A minibinder against the UPF0102 protein COU91_01690

The starting design is a helical minibinder of 94 residues: SVRELLREVRRLLVKINYAAFRVNEARAAGAPAAEQRSLERRVYRLIRRLQRVAAEARRRANPRQRRALRRMIRQFAPVLSQFLSPEELRELLR

Its target is UPF0102 protein COU91_01690, from unclassified Candidatus Saccharibacteria: MKTTARGNQAETAVAQQLAHEGYEIIAQNWKTSRCEIDVVARKRGIVYFVEVKYRGSMAQGTGLDYITPSKLRRLHFSARVWNQHHGWEGDWRILAAAVTTDGQDYIVQEIIELE

Backbone model:
């Protein structure tokens, strides 16, 4: 995800929905020199690394698309760096979230647990 | 509804893509055979669910929805062909 103002707002919309669903939001836009994670959340002893896909309108299609092996490897690498940085040895999973807009609000279309 | 079925197809395709990635990474790393088999079983479970949901969606969909269904599945054909025969993939794209 790009680090634009709209991308940050999409990430916030996902974080707010996850918090409403009982997730603890640990970080948004977590970065090192080599990795980025859009949202880090925790629920019931599992850490979730959230990838947010934003589309600028509902007309651009809905939901999530194919995620390349290269992108998945980067996401796994980032998750492992986060785990090492925070000493996390427990379960972790990846959530993929699709966000769009109706021109006024950011709408979380879906959140899919990949594992 | 057909829209709900199409949404479920998309969810399954995304999950299959990730499950297949896990298999491919385990194979490349030379992971224990039991681990590889466990990951492969998950892919096939997801594919069997995809086949059922896609068939139901196709049965109920109008022509526009059927085109959308085929388009979604086709995006993932490289991944699906890794686990499905050409005949099974053709059936899924029917």
């Amino acid at each position: 995800m790009k680090t634009t103002a709209r991308g940050n707002q999409a990430e916030t919309a996902v974080a707010q929905q996850l918090a409403h669903e009982g997730y603890e939001i640990i970080a948004q836009n977590w970065k090192t020199s080599r990795c980025e994670i859009d949202v880090v959340a925790r629920k019931r002893g599992i850490v979730y690394f959230v990838e947010v896909k934003y589309r600028g309108s509902m007309a651009q299609g809905t939901g999530l698309d194919y995620i390349t092996p290269s992108k998945l490897r980067r996401l796994h690498f980032s998750a492992r760096v986060w785990n090492q940085h925070h000493g996390w040895e427990g379960d972790w999973r990846i959530l993929a979230a699709a966000v769009t807009t109706d021109g006024q609000d950011y709408i979380v279309q879906e959140i899919i647990e990949l594992e | 509804s057909v829209r709900e079925l199409l949404r479920e197809v998309r969810r399954l395709l995304v999950k299959i893509n990730y499950a297949a990635f896990r298999v491919n990474e385990a194979r490349a790393a030379g992971a224990p055979a039991a681990e590889q088999r466990s990951l492969e079983r998950r892919v096939y479970r997801l594919i069997r669910r995809l086949q059922r949901v896609a068939a139901e969606a196709r049965r109920r969909a109008n022509p526009r929805q059927r085109r959308a269904l085929r388009r979604m599945i086709r995006q993932f054909a490289p991944v699906l062909s890794q686990f499905l025969s050409p005949e099974e993939l053709r059936e899924l794209l029917r």

All structures and binding effects here are computed, not measured.

The binder lays helix 1 along the target. Its R10 forms a salt bridge with target E110, V14 rests against target L64 and I112, and N17 hydrogen-bonds to the backbone of target I67. Further along, binder Y18, F21 and E25 meet the target helix bearing L72, R73 and H76. From helix 3, binder F76 reaches target loop residues D65 and Y66. Replacements always refer to the binder.

1. What does Y18->F + F21->V + R22->N do? Y18 hydrogen-bonds to target H76, F21 covers target L72, R73 and H76, and R22 grazes target H76 and E115. Prediction: The mutant is predicted to bind far more weakly, with no reliable placement. Losing both a hydroxyl and an aromatic ring may undermine the grip on the target helix.

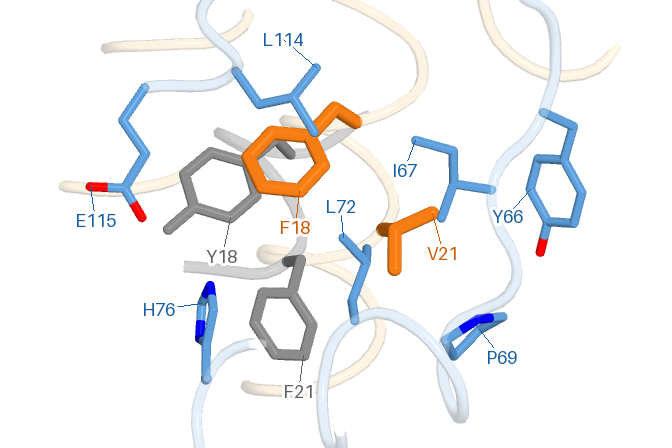
Y18->F + F21->V near target L72 and H76, with old side chains gray, new ones orange and target residues blue. These views use one predicted model apiece and draw its polar contacts as dashes; the description keeps to bonds found in a majority of the models.

2. How about V14->H + V79->I? V14 touches target L64 and I112, while V79, in helix 3, brushes target Y66. Prediction: The pair is predicted to strengthen binding and becomes the running best. H14 keeps valine's contacts and adds a hydrogen bond to the backbone of target L64, while I79 makes no lasting contact. Binder K15 and R42 gain backbone bonds to target E113 and E115, respectively. Histidine may suit this loop by offering both packing and polarity, though its effect is not isolated.

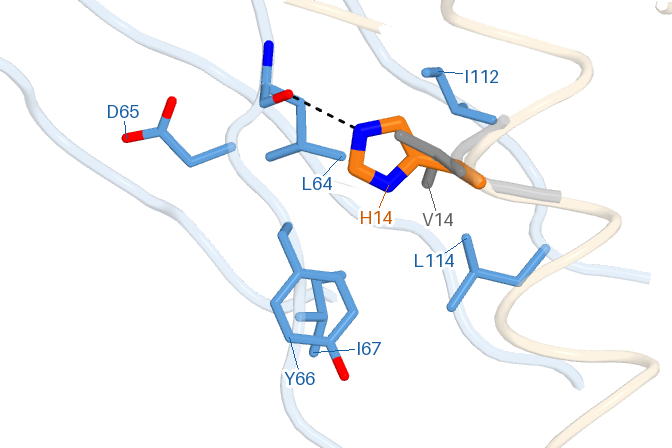
V14->H beside target L64 and I112.

3. What follows from Y18->I + E25->R + R42->H? Y18 nestles among target L72, H76, I94 and L114, E25 pairs with target R73, and R42, in helix 2, bonds to target E115. Prediction: Binding is predicted to weaken greatly, and no trustworthy complex emerges. Isoleucine probably cannot fill the tyrosine's space, and R25 may repel target R73.

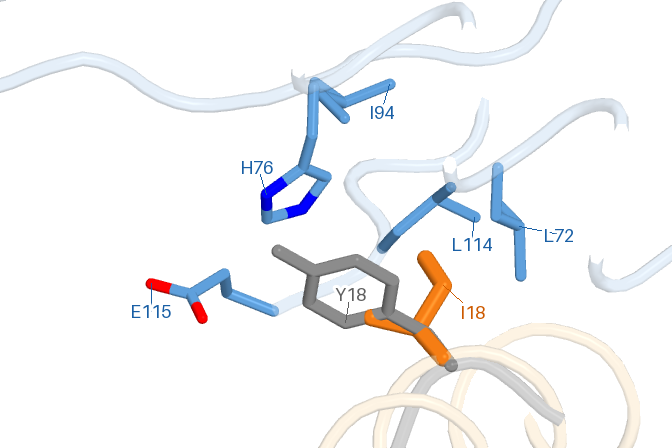
Y18->I overlaid on the earlier design's pose, among target L72, H76 and L114.

4. Does R10->K + Q75->E matter? R10 touches target G63 and pairs with target E110; Q75, in helix 3, skims target D65 and Y66. Prediction: Modelled binding is about the same, so the running best stays. K10 keeps the salt bridge. E75 bonds to the backbone of target Y66 but approaches the like charge of target D65, effects that may cancel.

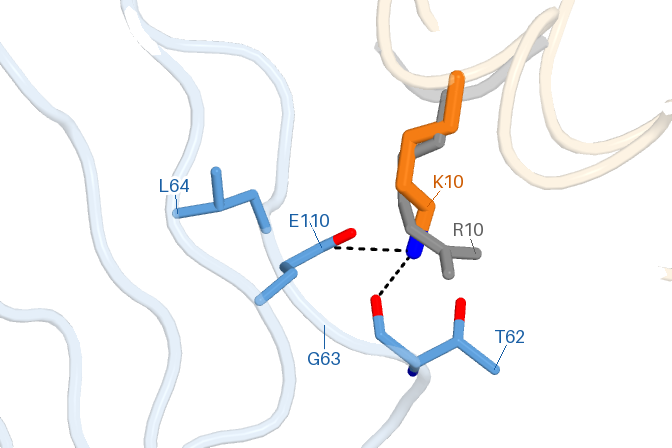
R10->K near target G63 and E110.

5. What happens with R10->E + F21->A? R10 pairs with target E110, and F21 lies across the target helix. Prediction: This mutant is predicted to bind much more weakly. E10 hydrogen-bonds to target T62 and L64, A21 reaches only target L72, and binder E25 loses its salt bridge. Either the charge reversal or the missing ring could be responsible.

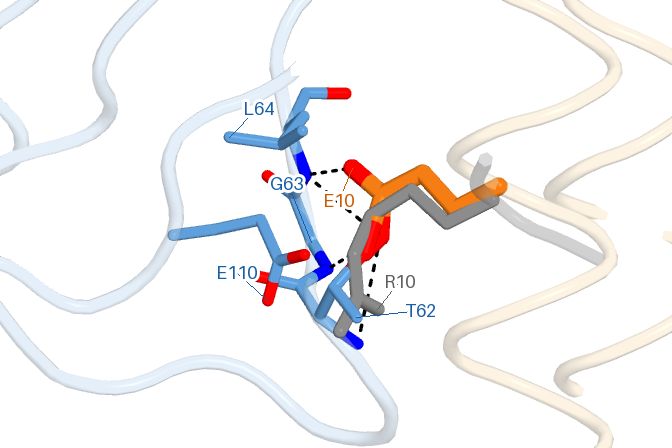
R10->E near target T62, L64 and E110.

6. And R10->E + I79->V? R10 again starts paired with target E110, while I79 has no regular partner. Prediction: Computed binding is essentially unchanged, and neither replacement is kept. E10 bonds to the backbone of target L64, V79 touches target Y66, and binder R11 takes over the bridge to target E110. The reversal seems tolerable, which points to F21->A as the previous mutant's main liability.

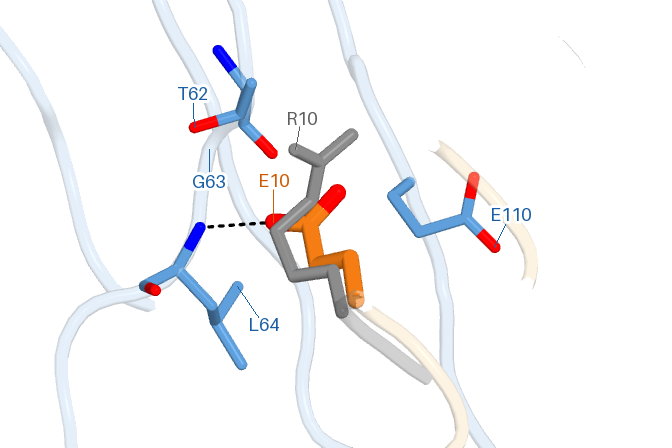
R10->E alongside target T62, G63, L64 and E110.

7. Where does E25->K + Q75->R + I79->M lead? E25 pairs with target R73, Q75 skims target D65 and Y66, and I79 lacks a stable contact. Prediction: Expected binding stays level, and the running best stands. K25 touches target H76, R75 pairs with target D65, and M79 remains unengaged. The new salt bridge may offset the lost one.

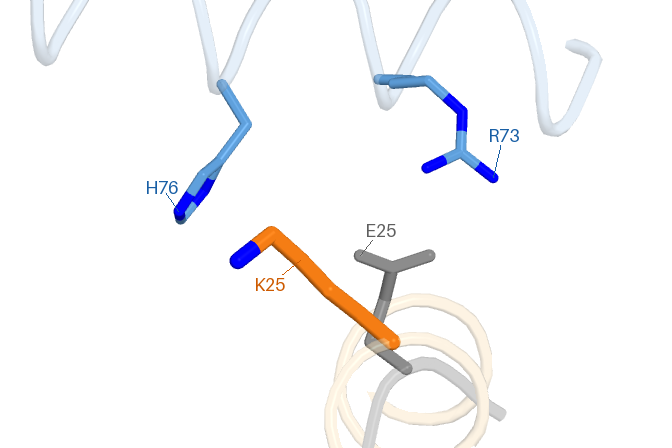
E25->K beside target R73 and H76.

8. What of F21->E + Q75->D? F21 covers target L72, R73 and H76, and Q75 lies at the fringe of target D65 and Y66. Prediction: These replacements are predicted to weaken binding. E21 retains much of the packing and pairs with target R73, but binder E25 loses that partner; D75 only grazes target Y66. A relocated salt bridge probably does not repay the loss of a hydrophobic ring.

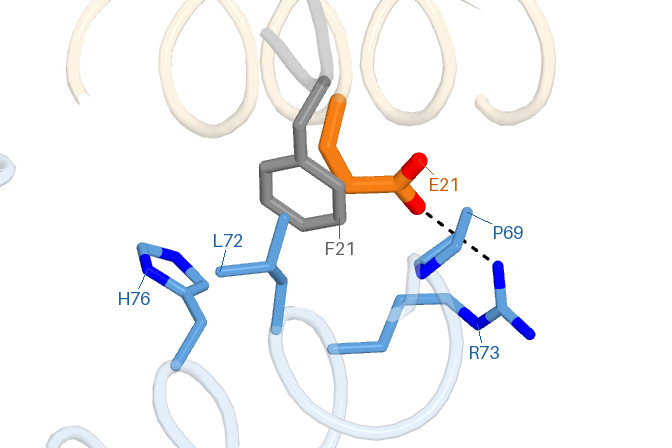
F21->E against target P69, L72 and R73.

9. How does H14->N + R22->D fare? H14 bonds to target L64 and touches target I112; in the running best, R22 pairs with target E115. Prediction: The mutant is predicted to bind far more weakly and finds no dependable position. Asparagine offers less packing surface, and D22 may repel target E115.

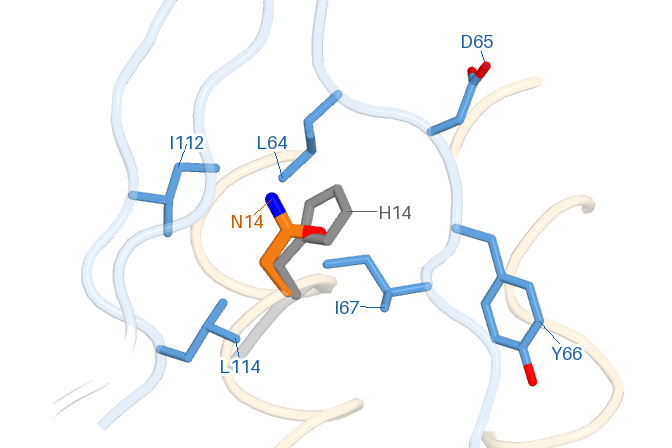
H14->N overlaid on the earlier design's pose, near target L64 and I112.

10. What comes of H14->I + K15->N + E25->M? H14 meets target L64 and I112, K15 bonds to the backbone of target E113 and E115, and E25 pairs with target R73. Prediction: Weaker binding is predicted. N15 preserves the backbone bonds, but I14 touches only target L64 and M25 merely brushes target H76. Lost polar contacts, including binder R22's salt bridge, may add up.

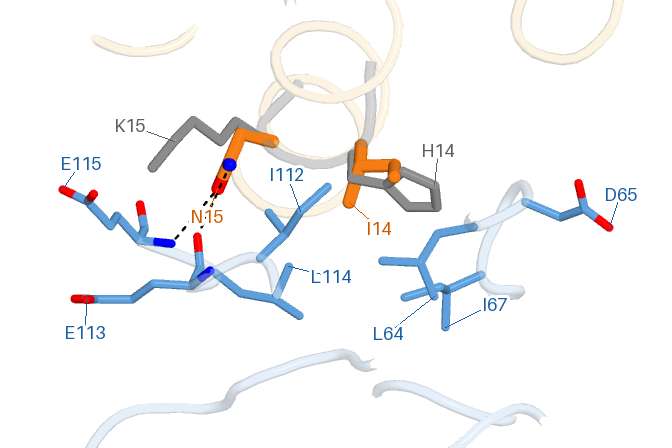
H14->I + K15->N near target L64, I112 and E113.

11. What would R10->E + Y18->F + F21->Q do? R10 pairs with target E110, Y18 bonds to target H76, and F21 covers the target helix. Prediction: The combination is predicted to weaken binding sharply, leaving no credible arrangement. Since E10 is tolerated in mutant 6, suspicion falls on the replacements at the aromatic positions.

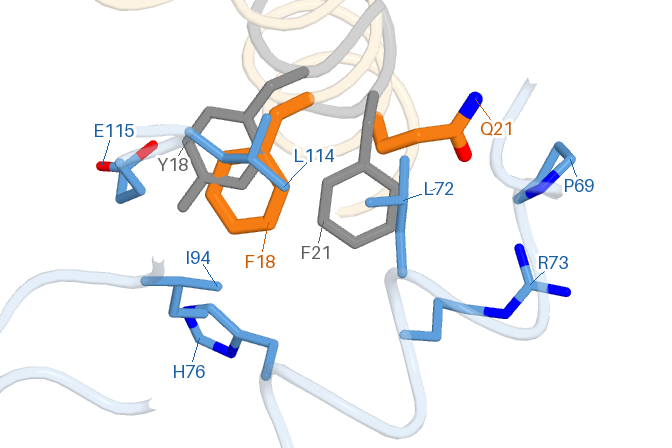
Y18->F + F21->Q facing target L72, R73 and H76.

12. How about R10->Y + N17->Q + Y18->R? R10 pairs with target E110, N17 meets target Y66 and I67, and Y18 lies against target L72, I94 and L114. Prediction: Much weaker binding is predicted, without a reliable complex to inspect. Arginine may be unwelcome among these hydrophobic residues, and the longer glutamine may miss the backbone bond.

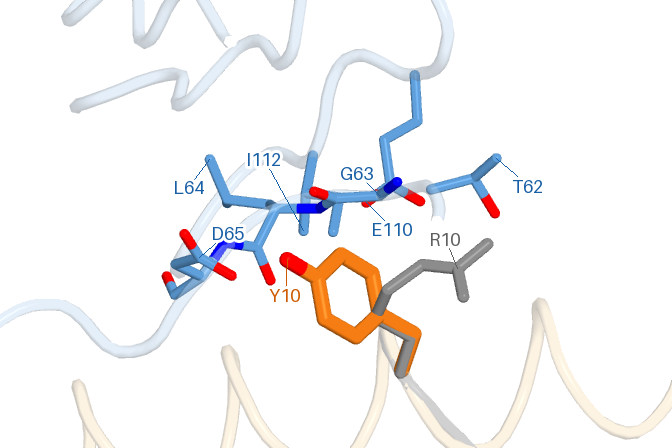
R10->Y overlaid on the earlier design's pose, near target L64 and E110.

13. What follows from R3->E + R64->A + F76->I? Binder R3, in helix 1, and R64, in helix 3, have no lasting target contact, while F76 rests on target Y66. Prediction: This mutant is predicted to bind more tightly and becomes the running best. I76 still touches target Y66, and E3 and A64 stay unengaged. Binder R10, K15 and F21 gain packing on target L64, I112 and P69, respectively, while H14 and K15 lose backbone bonds. These contacts do not clearly explain the gain.

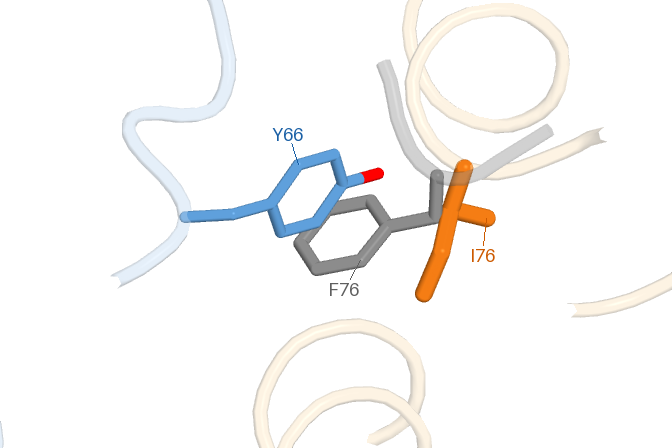
F76->I beside target Y66.

14. Where does R10->Y + F21->T + I76->Y lead? R10 meets target L64 and E110, F21 spans target P69, L72, R73 and H76, and I76 touches target Y66. Prediction: Binding is predicted to weaken greatly. Y10 packs along the target loop at G63 and L64, and Y76 keeps target Y66, but T21 reaches only target L72. Reduced coverage of the target helix is again a plausible cause.

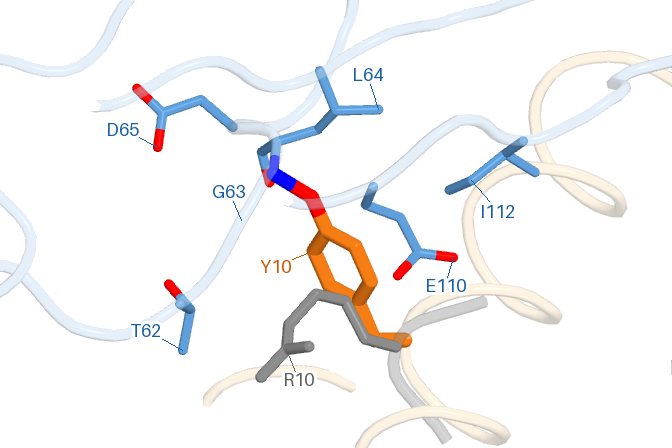
R10->Y among target G63, L64 and I112.

15. Does S38->R + L39->A matter? Both sit in helix 2 without a consistent target contact. Prediction: Little change in binding is expected, so the running best remains. Neither new side chain engages the target, which probably explains the tolerance, although binder R42 loses its salt bridge to target E115.

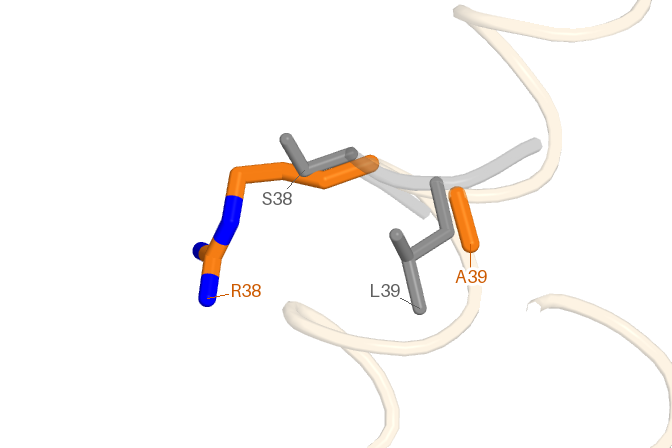
S38->R + L39->A, with no target residue near enough to draw.

16. What happens with L13->Y + K15->R + F21->Y? Along helix 1, L13 touches target L64 and Y66, K15 touches target I112, and F21 spans the target helix. Prediction: The mutant is predicted to bind far more weakly. Y21 keeps the ring's contacts, and R15 shifts to target E113 and L114. Y13 leaves target L64 and bonds to the backbone of target Y66, against which binder Q75 and I76 no longer pack. The bulkier Y13 may crowd out helix 3, though no mutant isolates it.

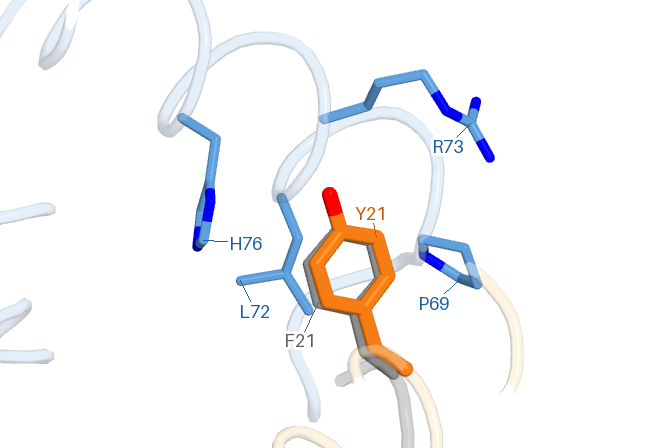
F21->Y against target P69, L72, R73 and H76.

17. What of R22->Y + L39->A + I76->F? R22 grazes target H76 and E115, L39 has no regular target partner, and I76 touches target Y66. Prediction: Together they are predicted to weaken binding. F76 keeps target Y66, Y22 and A39 make no lasting contact, and binder Y18 loses target L72. With mutant 13, this suggests a preference for isoleucine at binder position 76, but R22->Y could also contribute.

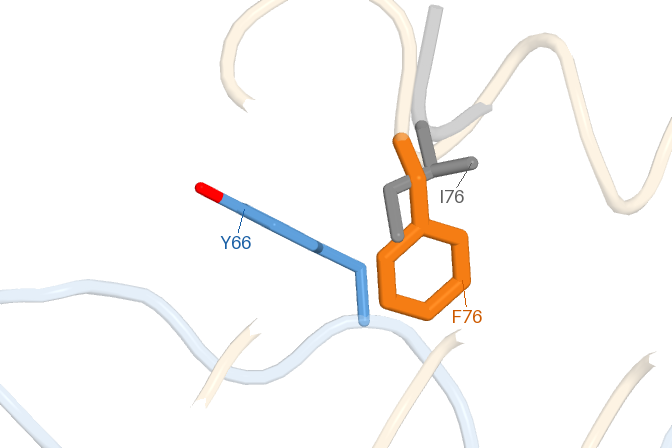
I76->F beside target Y66.

The overall best is mutant 13, which carries R3->E + V14->H + R64->A + F76->I + V79->I. It has a confidently modelled interface and is predicted to bind more tightly than the start.

Its sequence is: SVEELLREVRRLLHKINYAAFRVNEARAAGAPAAEQRSLERRVYRLIRRLQRVAAEARRRANPAQRRALRRMIRQIAPILSQFLSPEELRELLR

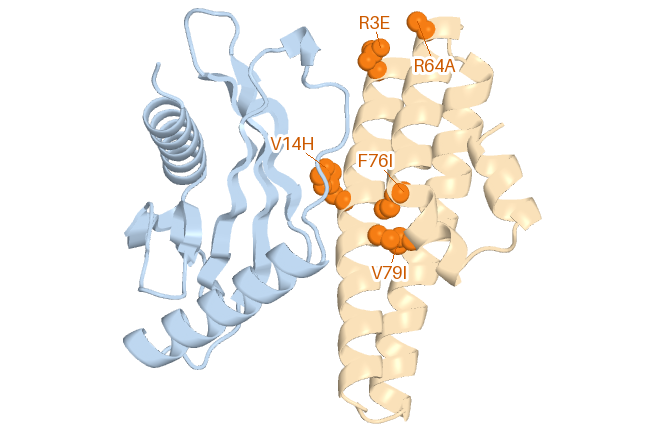
The final complex, with the target pale blue, the binder pale orange and side chains that differ from the start as orange spheres.

What, then, does this target want? The predictions favor an aromatic pair on binder helix 1: Y18 among target L72, I94 and L114, hydrogen-bonded to target H76, and F21 across the target helix. Every mutant replacing either fares worse, though always with other replacements present. Around target L64 and Y66, they favor binder L13, H14, N17 and I76, which combine moderately sized packing groups with a hydrogen bond to the loop's backbone.

The salt bridges from binder positions 10 and 25 appear negotiable when another bridge forms instead. The predictions argue against small or polar side chains at binder position 21 and against giving up Y18 or H14, and more tentatively against extra bulk at position 13 or an acid at position 22, beside target E115.